# Nanobody mutations at a helical surface of a stress-response A/B barrel protein

The starting design was a 113-residue nanobody modelled against a stress-response A/B barrel domain-containing protein from Alphaproteobacteria. No binding measurements enter this account: every structure and every effect is a prediction.

Target sequence: MLLTRNRINRDVSAVTARPTLRHVVFFSAKDKADIPAIVEGLQLLSAIPHSTVFEVRQNNHRDALSSEVDVIVYAEFDSAEALSAYKADPLYEASIKAVRPLRDMRIAADF

Starting nanobody: EVQLVESGGGVVQPGGSLRLSCVASRIDFREAIMAWYRQTPGNQRDWLATINPLNIPRYADSVKGRFTVSRDNAKNTVYLQMNSLRPEDTALYYCRDLGTNYWGQGTLVTVSS

The predicted pose of the binder on its target:
Amino acid sequence: MLLTRNRINRDVSAVTARPTLRHVVFFSAKDKADIPAIVEGLQLLSAIPHSTVFEVRQNNHRDALSSEVDVIVYAEFDSAEALSAYKADPLYEASIKAVRPLRDMRIAADF
Amino acid sequence: EVQLVESGGGVVQPGGSLRLSCVASRIDFREAIMAWYRQTPGNQRDWLATINPLNIPRYADSVKGRFTVSRDNAKNTVYLQMNSLRPEDTALYYCRDLGTNYWGQGTLVTVSS
């Protein structure tokens, strides 16, 4: 019998499966006309194999208290080692080179 | 310093086709993300298409299905094949190495009867 929080027949893996590491990066564009180009530069990161989840999204601006963020990268990793390998990939540097001149703000958090 | 030279513009009737070229120099072209923009008088430059080092293209909705971007790394050249041209496609067309402030001088496309 597999042990569950409810002790019987519950699919505990579906309830308790959480990523080990979430990597979130917020960007703003120097020129709003470059938001699509920033997205395309960041999409290059999706070809790096070490993440288990990877998304690039534009801010939909639903929050009324903040407007600074234009583009979001959200990624999940199974370990800090996987995140380190992701950052070491040559495509990571290629993405930085394309994005850095176009973006103003970059703020990252891992949790 | 980066040099980008666009060519291939001209006058074409609605429904016609043109192929634009952009030759780049003094950049690491193989690792560059190359893009096409266009500009009409009094407006900001609009992004149209991008092609990345993995040869994966992306397009603005306004041109998807009609325009095709491609690259030739041996010639440091990016192309924009424009089909089914409409009068609203009349503009000055620019290429860009993403992540730089360098733009070419543009090539004029006029779509008129």
């Amino acid at each position: 019998m597999l042990l569950t929080r409810n002790r019987i027949n519950r699919d505990v893996s579906a309830v308790t499966a959480r990523p080990t590491l979430r990597h979130v990066v917020f960007f703003s564009a120097k020129d709003k006309a470059d938001i699509p180009a920033i997205v395309e530069g960041l999409q290059l990161l999706s070809a790096i194999p070490h993440s288990t989840v990877f998304e690039v999204r534009q801010n939909n601006h639903r929050d009324a208290l903040s407007s600074e963020v234009d583009v979001i990268v959200y990624a999940e990793f199974d370990s800090a080692e996987a995140l380190s390998a992701y950052k070491a990939d040559p495509l990571y540097e290629a993405s930085i080179k394309a994005v850095r001149p176009l973006r103003d703000m970059r703020i990252a958090a891992d949790f | 310093e980066v040099q980008l030279v666009e060519s291939g513009g001209g006058v074409v009737q609605p429904g016609g086709s043109l192929r634009l070229s952009c030759v780049a120099s003094r950049i690491d072209f193989r690792e560059a993300i190359m893009a096409w923009y266009r500009q009409t008088p009094g407006n900001q430059r609009d992004w149209l298409a991008t092609i990345n080092p993995l040869n994966i293209p992306r397009y603005a909705d306004s041109v998807k299905g009609r325009f095709t971007v491609s690259r030739d790394n041996a010639k440091n050249t990016v192309y924009l094949q424009m089909n089914s041209l409409r009068p609203e496609d009349t503009a000055l067309y620019y290429c860009r190495d993403l992540g730089t402030n360098y733009w070419g001088q543009g090539t004029l496309v006029t779509v008129s009867s």

The nanobody lay against target helices, mainly through CDR2. Its N52 and P53 rested on target L44, and its L54 on target L91. Binder W47, T50 and R58 gathered around target E40, with R58 forming a salt bridge, while R96 in CDR3 paired with target D34. Residues are numbered sequentially along each chain, not by an antibody scheme. All mutations were in the nanobody, and each trial was compared with the current lead, the best design up to that point.

## 1. L98->F

Binder L98, in CDR3, only grazed target A37 and A98. If tested, L98->F would be expected to fall far behind the starting design. The variant could not be placed reliably on the target, so the cause was uncertain, although a rigid ring may have fitted poorly where leucine had sat.

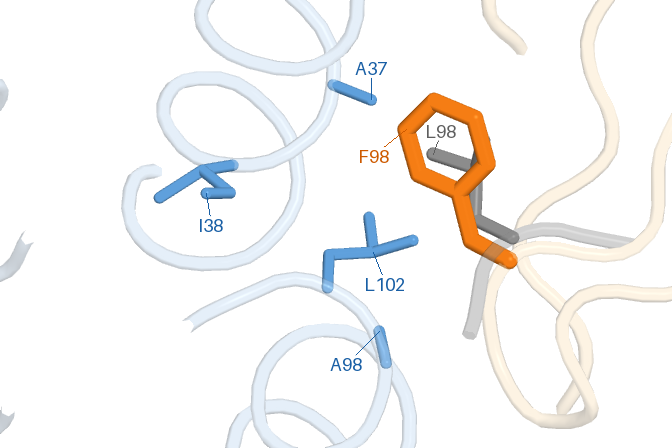
L98->F laid onto the earlier pose near target A37, I38, A98 and L102, with the old side chain gray, the new one orange and target residues blue. Throughout, dashed lines are the polar contacts of just the one model drawn; a bond that most other predictions lack is treated as absent in the text.

## 2. N52->M + L54->V

In CDR2, N52 lay against target L44 and L54 against target L91. The pair was predicted to give a far better binder and became the current lead.

The pose shifted. M52 settled on target A94 and A98, while V54 made no lasting contact. Binder I33 gained target K97, W47 gained target A37, and R58 hydrogen-bonded to the backbone of target E40, which binder T50 no longer touched. A flexible, nonpolar methionine plausibly suited the two alanines better than a polar amide, but the two mutations were not separated.

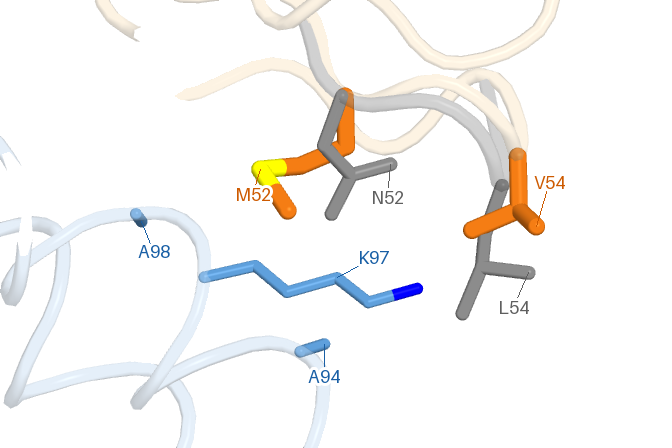
N52->M + L54->V with target A94, K97 and A98, the old binder laid onto the new pose.

## 3. I33->L + M52->N

Binder I33, in CDR1, leaned on target K97, and M52 covered target A94 and A98. Once both mutations were introduced, the nanobody became a much weaker binder in the prediction. No dependable binding mode emerged. Loss of the methionine's nonpolar contact was a possible cause, though this trial alone could not assign blame.

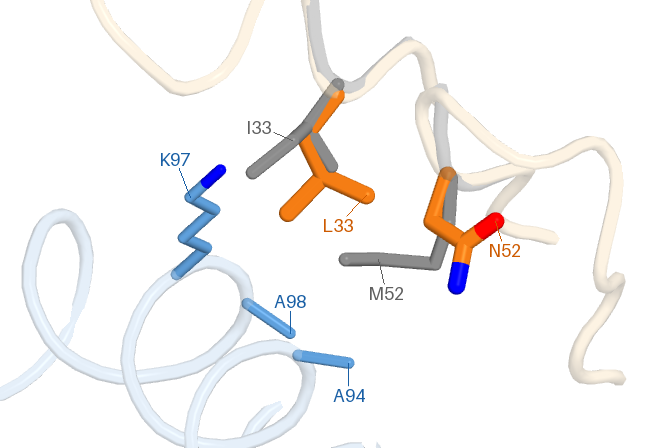
I33->L + M52->N laid onto the earlier pose, with target A94, K97 and A98.

## 4. I33->L

Here only binder I33, the neighbour of target K97, was changed. The mutation left the predicted strength of the interaction about the same, and the current lead was retained. L33 touched target A98 instead, and binder M52 picked up target L44. Either aliphatic isomer appeared acceptable, which pointed to M52->N as the likelier source of the loss in trial 3.

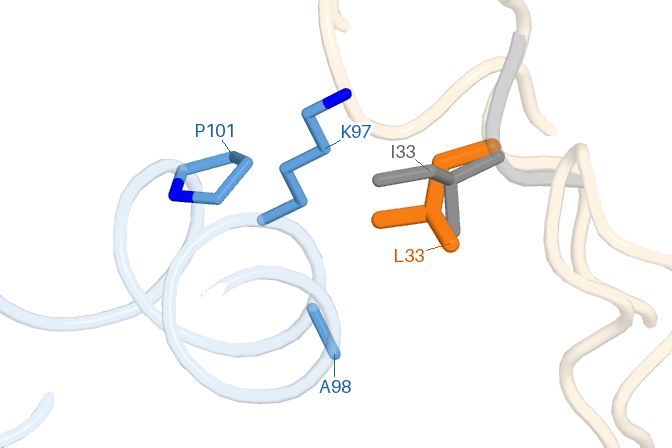
I33->L with target K97, A98 and P101.

## 5. P53->D

In the current lead, P53 in CDR2 had no persistent contact with the target. When introduced into this binder, P53->D improved predicted binding, and it was carried forward. D53 formed a salt bridge with target K97. The gain probably came from placing a carboxylate at an idle position within reach of the lysine's positive charge.

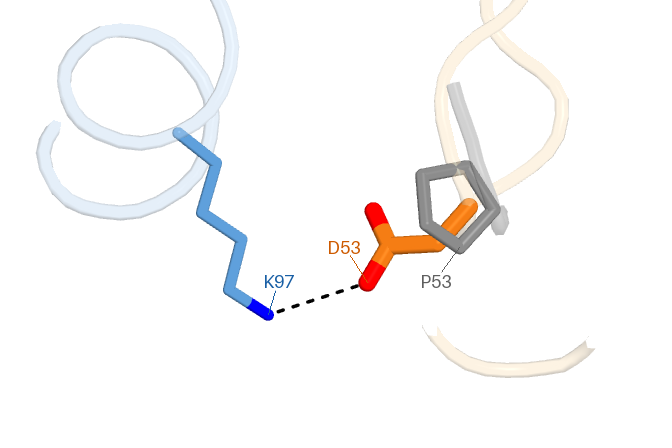
P53->D with target K97.

## 6. I33->Y + L98->W

Binder I33 rested on target K97, and binder L98 now lay against target L102. The pair was flagged for a large predicted loss of affinity.

The aromatic residues nevertheless made extensive contact. Y33 touched target K97 and A98 and hydrogen-bonded to the backbone of A94. W98 reached target A37, A98, P101 and L102, with a hydrogen bond to the A98 backbone. Binder M52, however, lost target A98. The rings may have crowded the methionine aside, and their added contacts evidently did not make a better fit.

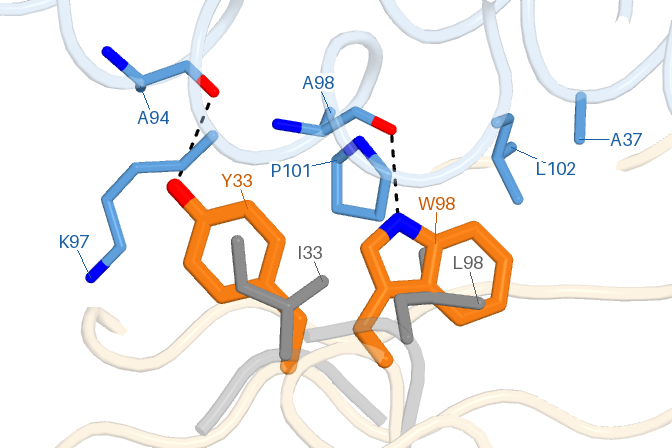
I33->Y + L98->W with target A37, A94, K97, A98, P101 and L102.

## 7. I56->V

I56, in CDR2, brushed target L44 and L91. In a test, the valine variant would be expected to come out behind the current lead. V56 kept only a faint contact with L44. The missing methyl group may have helped cover the two leucines, but such marginal contacts explained the loss only weakly.

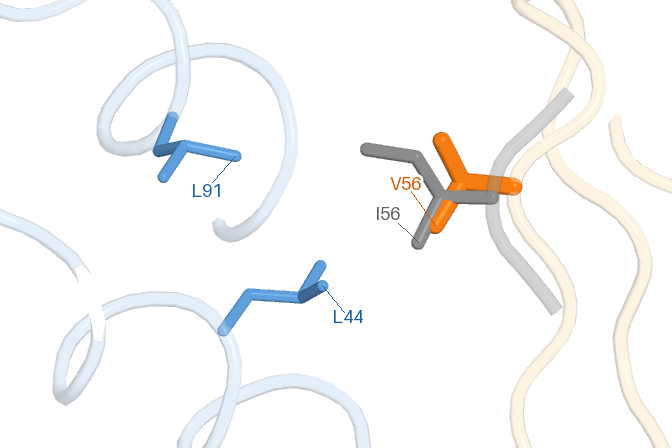
I56->V with target L44 and L91.

## 8. I56->K + L98->V

Binder I56 sat at the fringe of target L44 and L91, and binder L98 met target L102. The prediction marked this variant as a far worse binder. K56 only skimmed L91, V98 touched target P101 and L102, and the salt bridge from binder D53 to target K97 disappeared. A charge beside the leucines or a shorter side chain at binder position 98 could each have disturbed the fit.

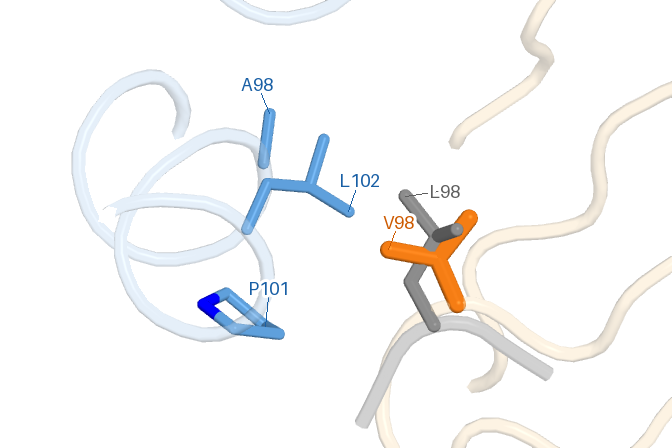
L98->V with target A98, P101 and L102.

## 9. D53->H + R58->Y

Binder D53 paired with target K97. Binder R58 lay along target E40 and L44, holding E40 by a salt bridge and a backbone hydrogen bond. With both replaced, modelled binding became much weaker. H53 still touched and hydrogen-bonded to K97, and Y58 lay on target E40, G41 and A98, but both salt bridges were gone. Neutral rings apparently did not compensate, although the share of each mutation was unknown.

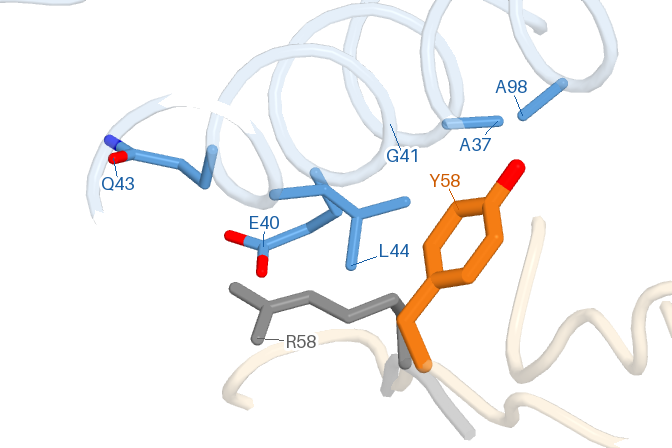
R58->Y with target A37, E40, G41, Q43, L44 and A98.

## 10. I33->L + L98->F

Binder I33 contacted target K97, and binder L98 contacted target L102. Together these mutations weakened the predicted interaction. L33 touched target K97 and A98, and F98 touched target P101 and L102, so the contacts offered no obvious cause. Because I33->L had been neutral in an earlier lead and L98->F unfavorable in the starting design, phenylalanine was the stronger suspect.

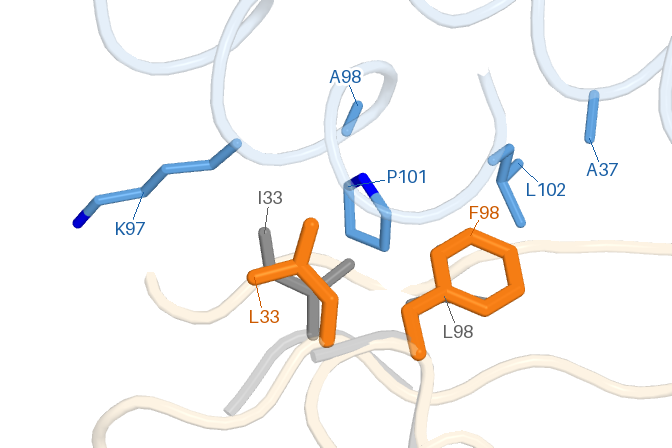
I33->L + L98->F with target A37, K97, A98, P101 and L102.

## 11. D53->V + R58->K

Binder D53 and R58 supplied the salt bridges to target K97 and E40, respectively. Introducing the two mutations severely impaired predicted binding.

V53 had no stable contact, and K58 stayed against target E40 and L44 without arginine's salt bridge or hydrogen bond. Binder E31 took up the pairing with K97 and I56 moved onto L44, while M52 lost target A94. As in trial 9, removal of the favorable aspartate probably contributed, leaving the effect of position 58 unresolved.

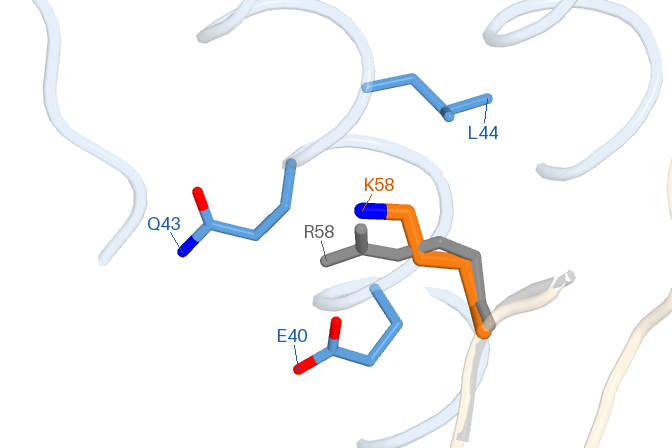
R58->K with target E40, Q43 and L44.

## 12. R96->L

Binder R96, in CDR3, formed a salt bridge with target D34. Its replacement by leucine was flagged for a steep drop in computed affinity. The model found no trustworthy arrangement of the complex. Leucine could not pair with an aspartate, suggesting that this bridge had helped anchor the nanobody.

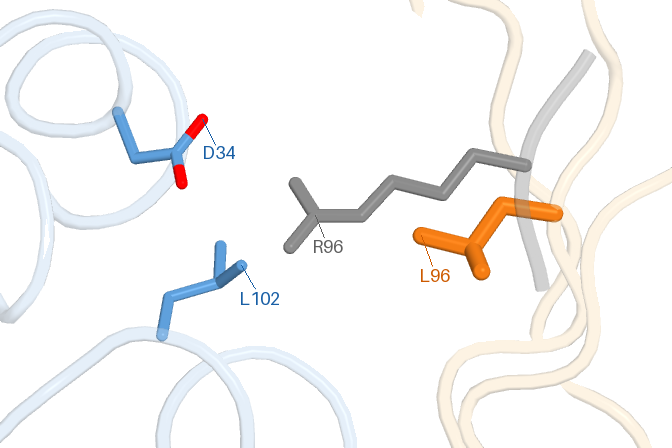
R96->L with target D34 and L102.

## 13. R96->K

This mutation kept the positive charge of binder R96, the partner of target D34. If tested, it should finish far behind the current lead, according to the prediction. K96 made no sustained contact with the target. Taken with the leucine result, this suggested that charge alone was insufficient and that arginine's reach and forked guanidinium group were needed to engage D34.

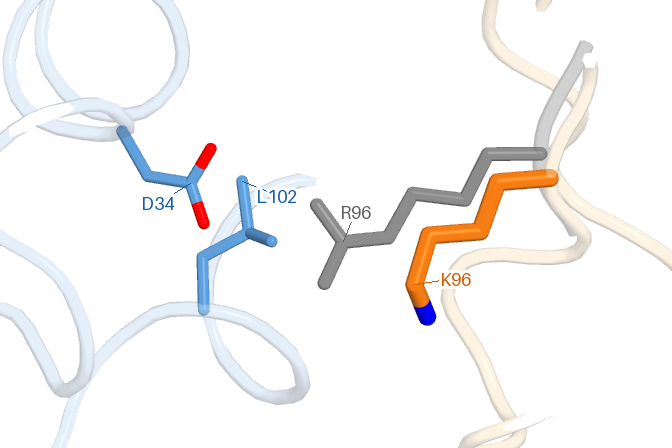
R96->K with target D34 and L102.

## 14. M52->N + Y59->V

In CDR2, M52 spanned target L44, A94 and A98, whereas Y59 just reached target E40. The variant was assessed as probably a far worse binder, on the computed result. Its position on the target was unresolved. The pattern echoed trial 3 and was consistent with a need for methionine's nonpolar contact, though Y59->V may also have mattered.

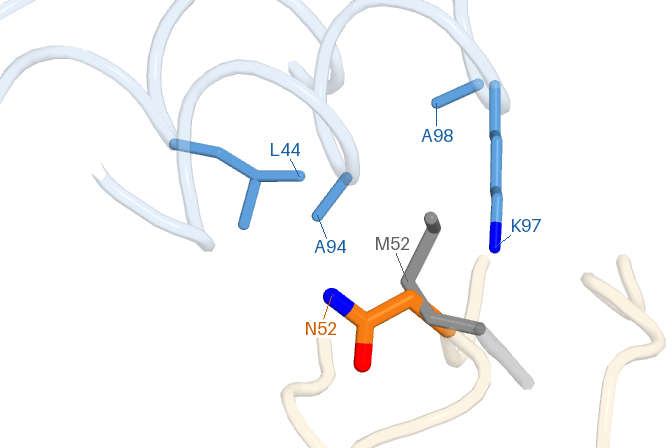
M52->N with target L44, A94, K97 and A98.

## 15. M52->N + T100->S

Binder M52 bridged target L44, A94 and A98, while binder T100, in CDR3, had no regular target contact. Once the pair was introduced, the nanobody was predicted to bind much more weakly. Again, no credible pose was obtained. M52->N had now given this result beside three different mutations, making it the probable common cause. Asparagine had been accommodated in the starting design, but with L54 present and in a different pose.

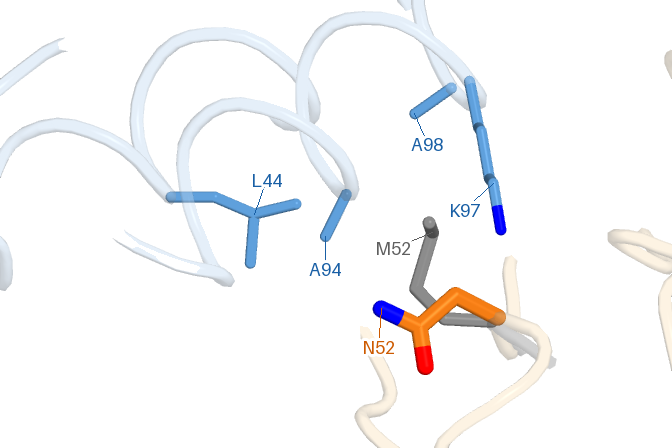
M52->N laid onto the earlier pose, with target L44, A94, K97 and A98.

## 16. R58->M + G99->W

Binder R58 lay on target E40 and L44, with its salt bridge and backbone hydrogen bond to E40, and G99 in CDR3 scarcely met target P101. The pair strengthened the predicted interaction, and the variant became the current lead.

M58 kept the packing against E40 and L44 without the polar bonds. W99 lay across target K97, R100 and P101 and hydrogen-bonded to the K97 backbone, while binder M52 also gained K97. The indole plausibly covered surface that glycine had left bare, but neither mutation was tried alone. The R58 salt bridge was dispensable, at least in this combination.

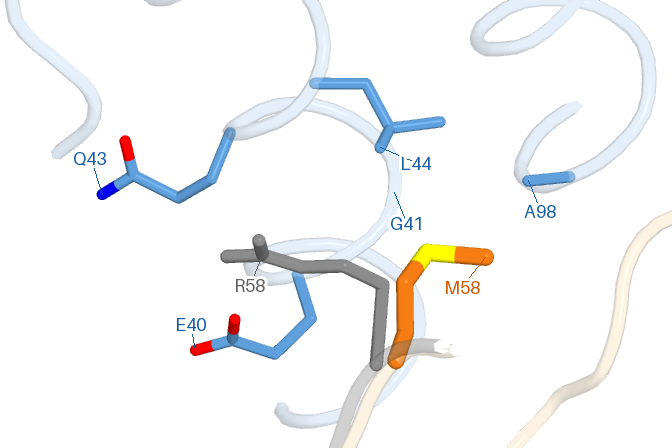
R58->M with target E40, G41, Q43, L44 and A98.

## The final design and what the target favors

The best design carried N52->M + P53->D + L54->V + R58->M + G99->W. It was predicted to bind far better than the start, with a confidently modelled interface.

Final nanobody: EVQLVESGGGVVQPGGSLRLSCVASRIDFREAIMAWYRQTPGNQRDWLATIMDVNIPMYADSVKGRFTVSRDNAKNTVYLQMNSLRPEDTALYYCRDLWTNYWGQGTLVTVSS

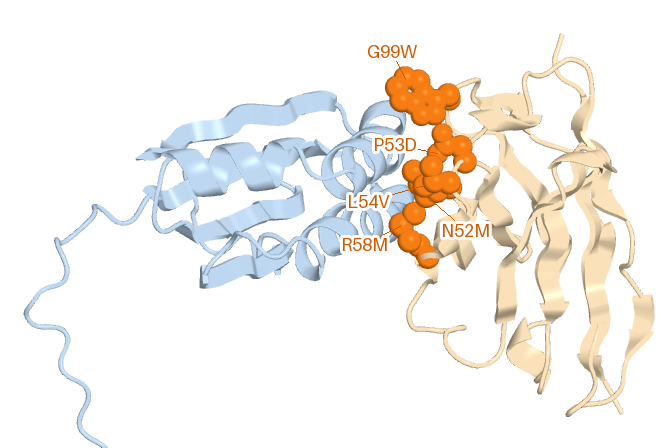
The whole final complex, with the target pale blue, the binder pale orange and side chains that differ from the start as orange spheres.

The framework also took part. Binder Y37 hydrogen-bonded to target D34, Q44 touched target A33, and W47 covered target P36, A37 and E40. Binder K64 formed a salt bridge with E40, although binder D61 placed a like charge nearby.

The predictions favored nonpolar packing across the target helices, secured by two charge pairs: arginine at binder position 96 for target D34, and aspartate at 53 for target K97. They favored methionine at binder 52 over target A94 and A98, isoleucine or leucine at 33, isoleucine at 56, and leucine at 98 against target P101 and L102. Methionine at binder 58, on target E40 and L44, and tryptophan at 99, on target K97, R100 and P101, were supported as a pair.

They argued against replacing binder R96, even with lysine, shortening I56, or putting phenylalanine at 98. On the evidence of combined mutations, they also disfavored restoring asparagine at 52, removing D53, placing lysine at 56, tyrosine at 33, or tryptophan or valine at 98. Additional contacts did not by themselves improve predicted binding, and bulk appeared useful only where the interface had room for it.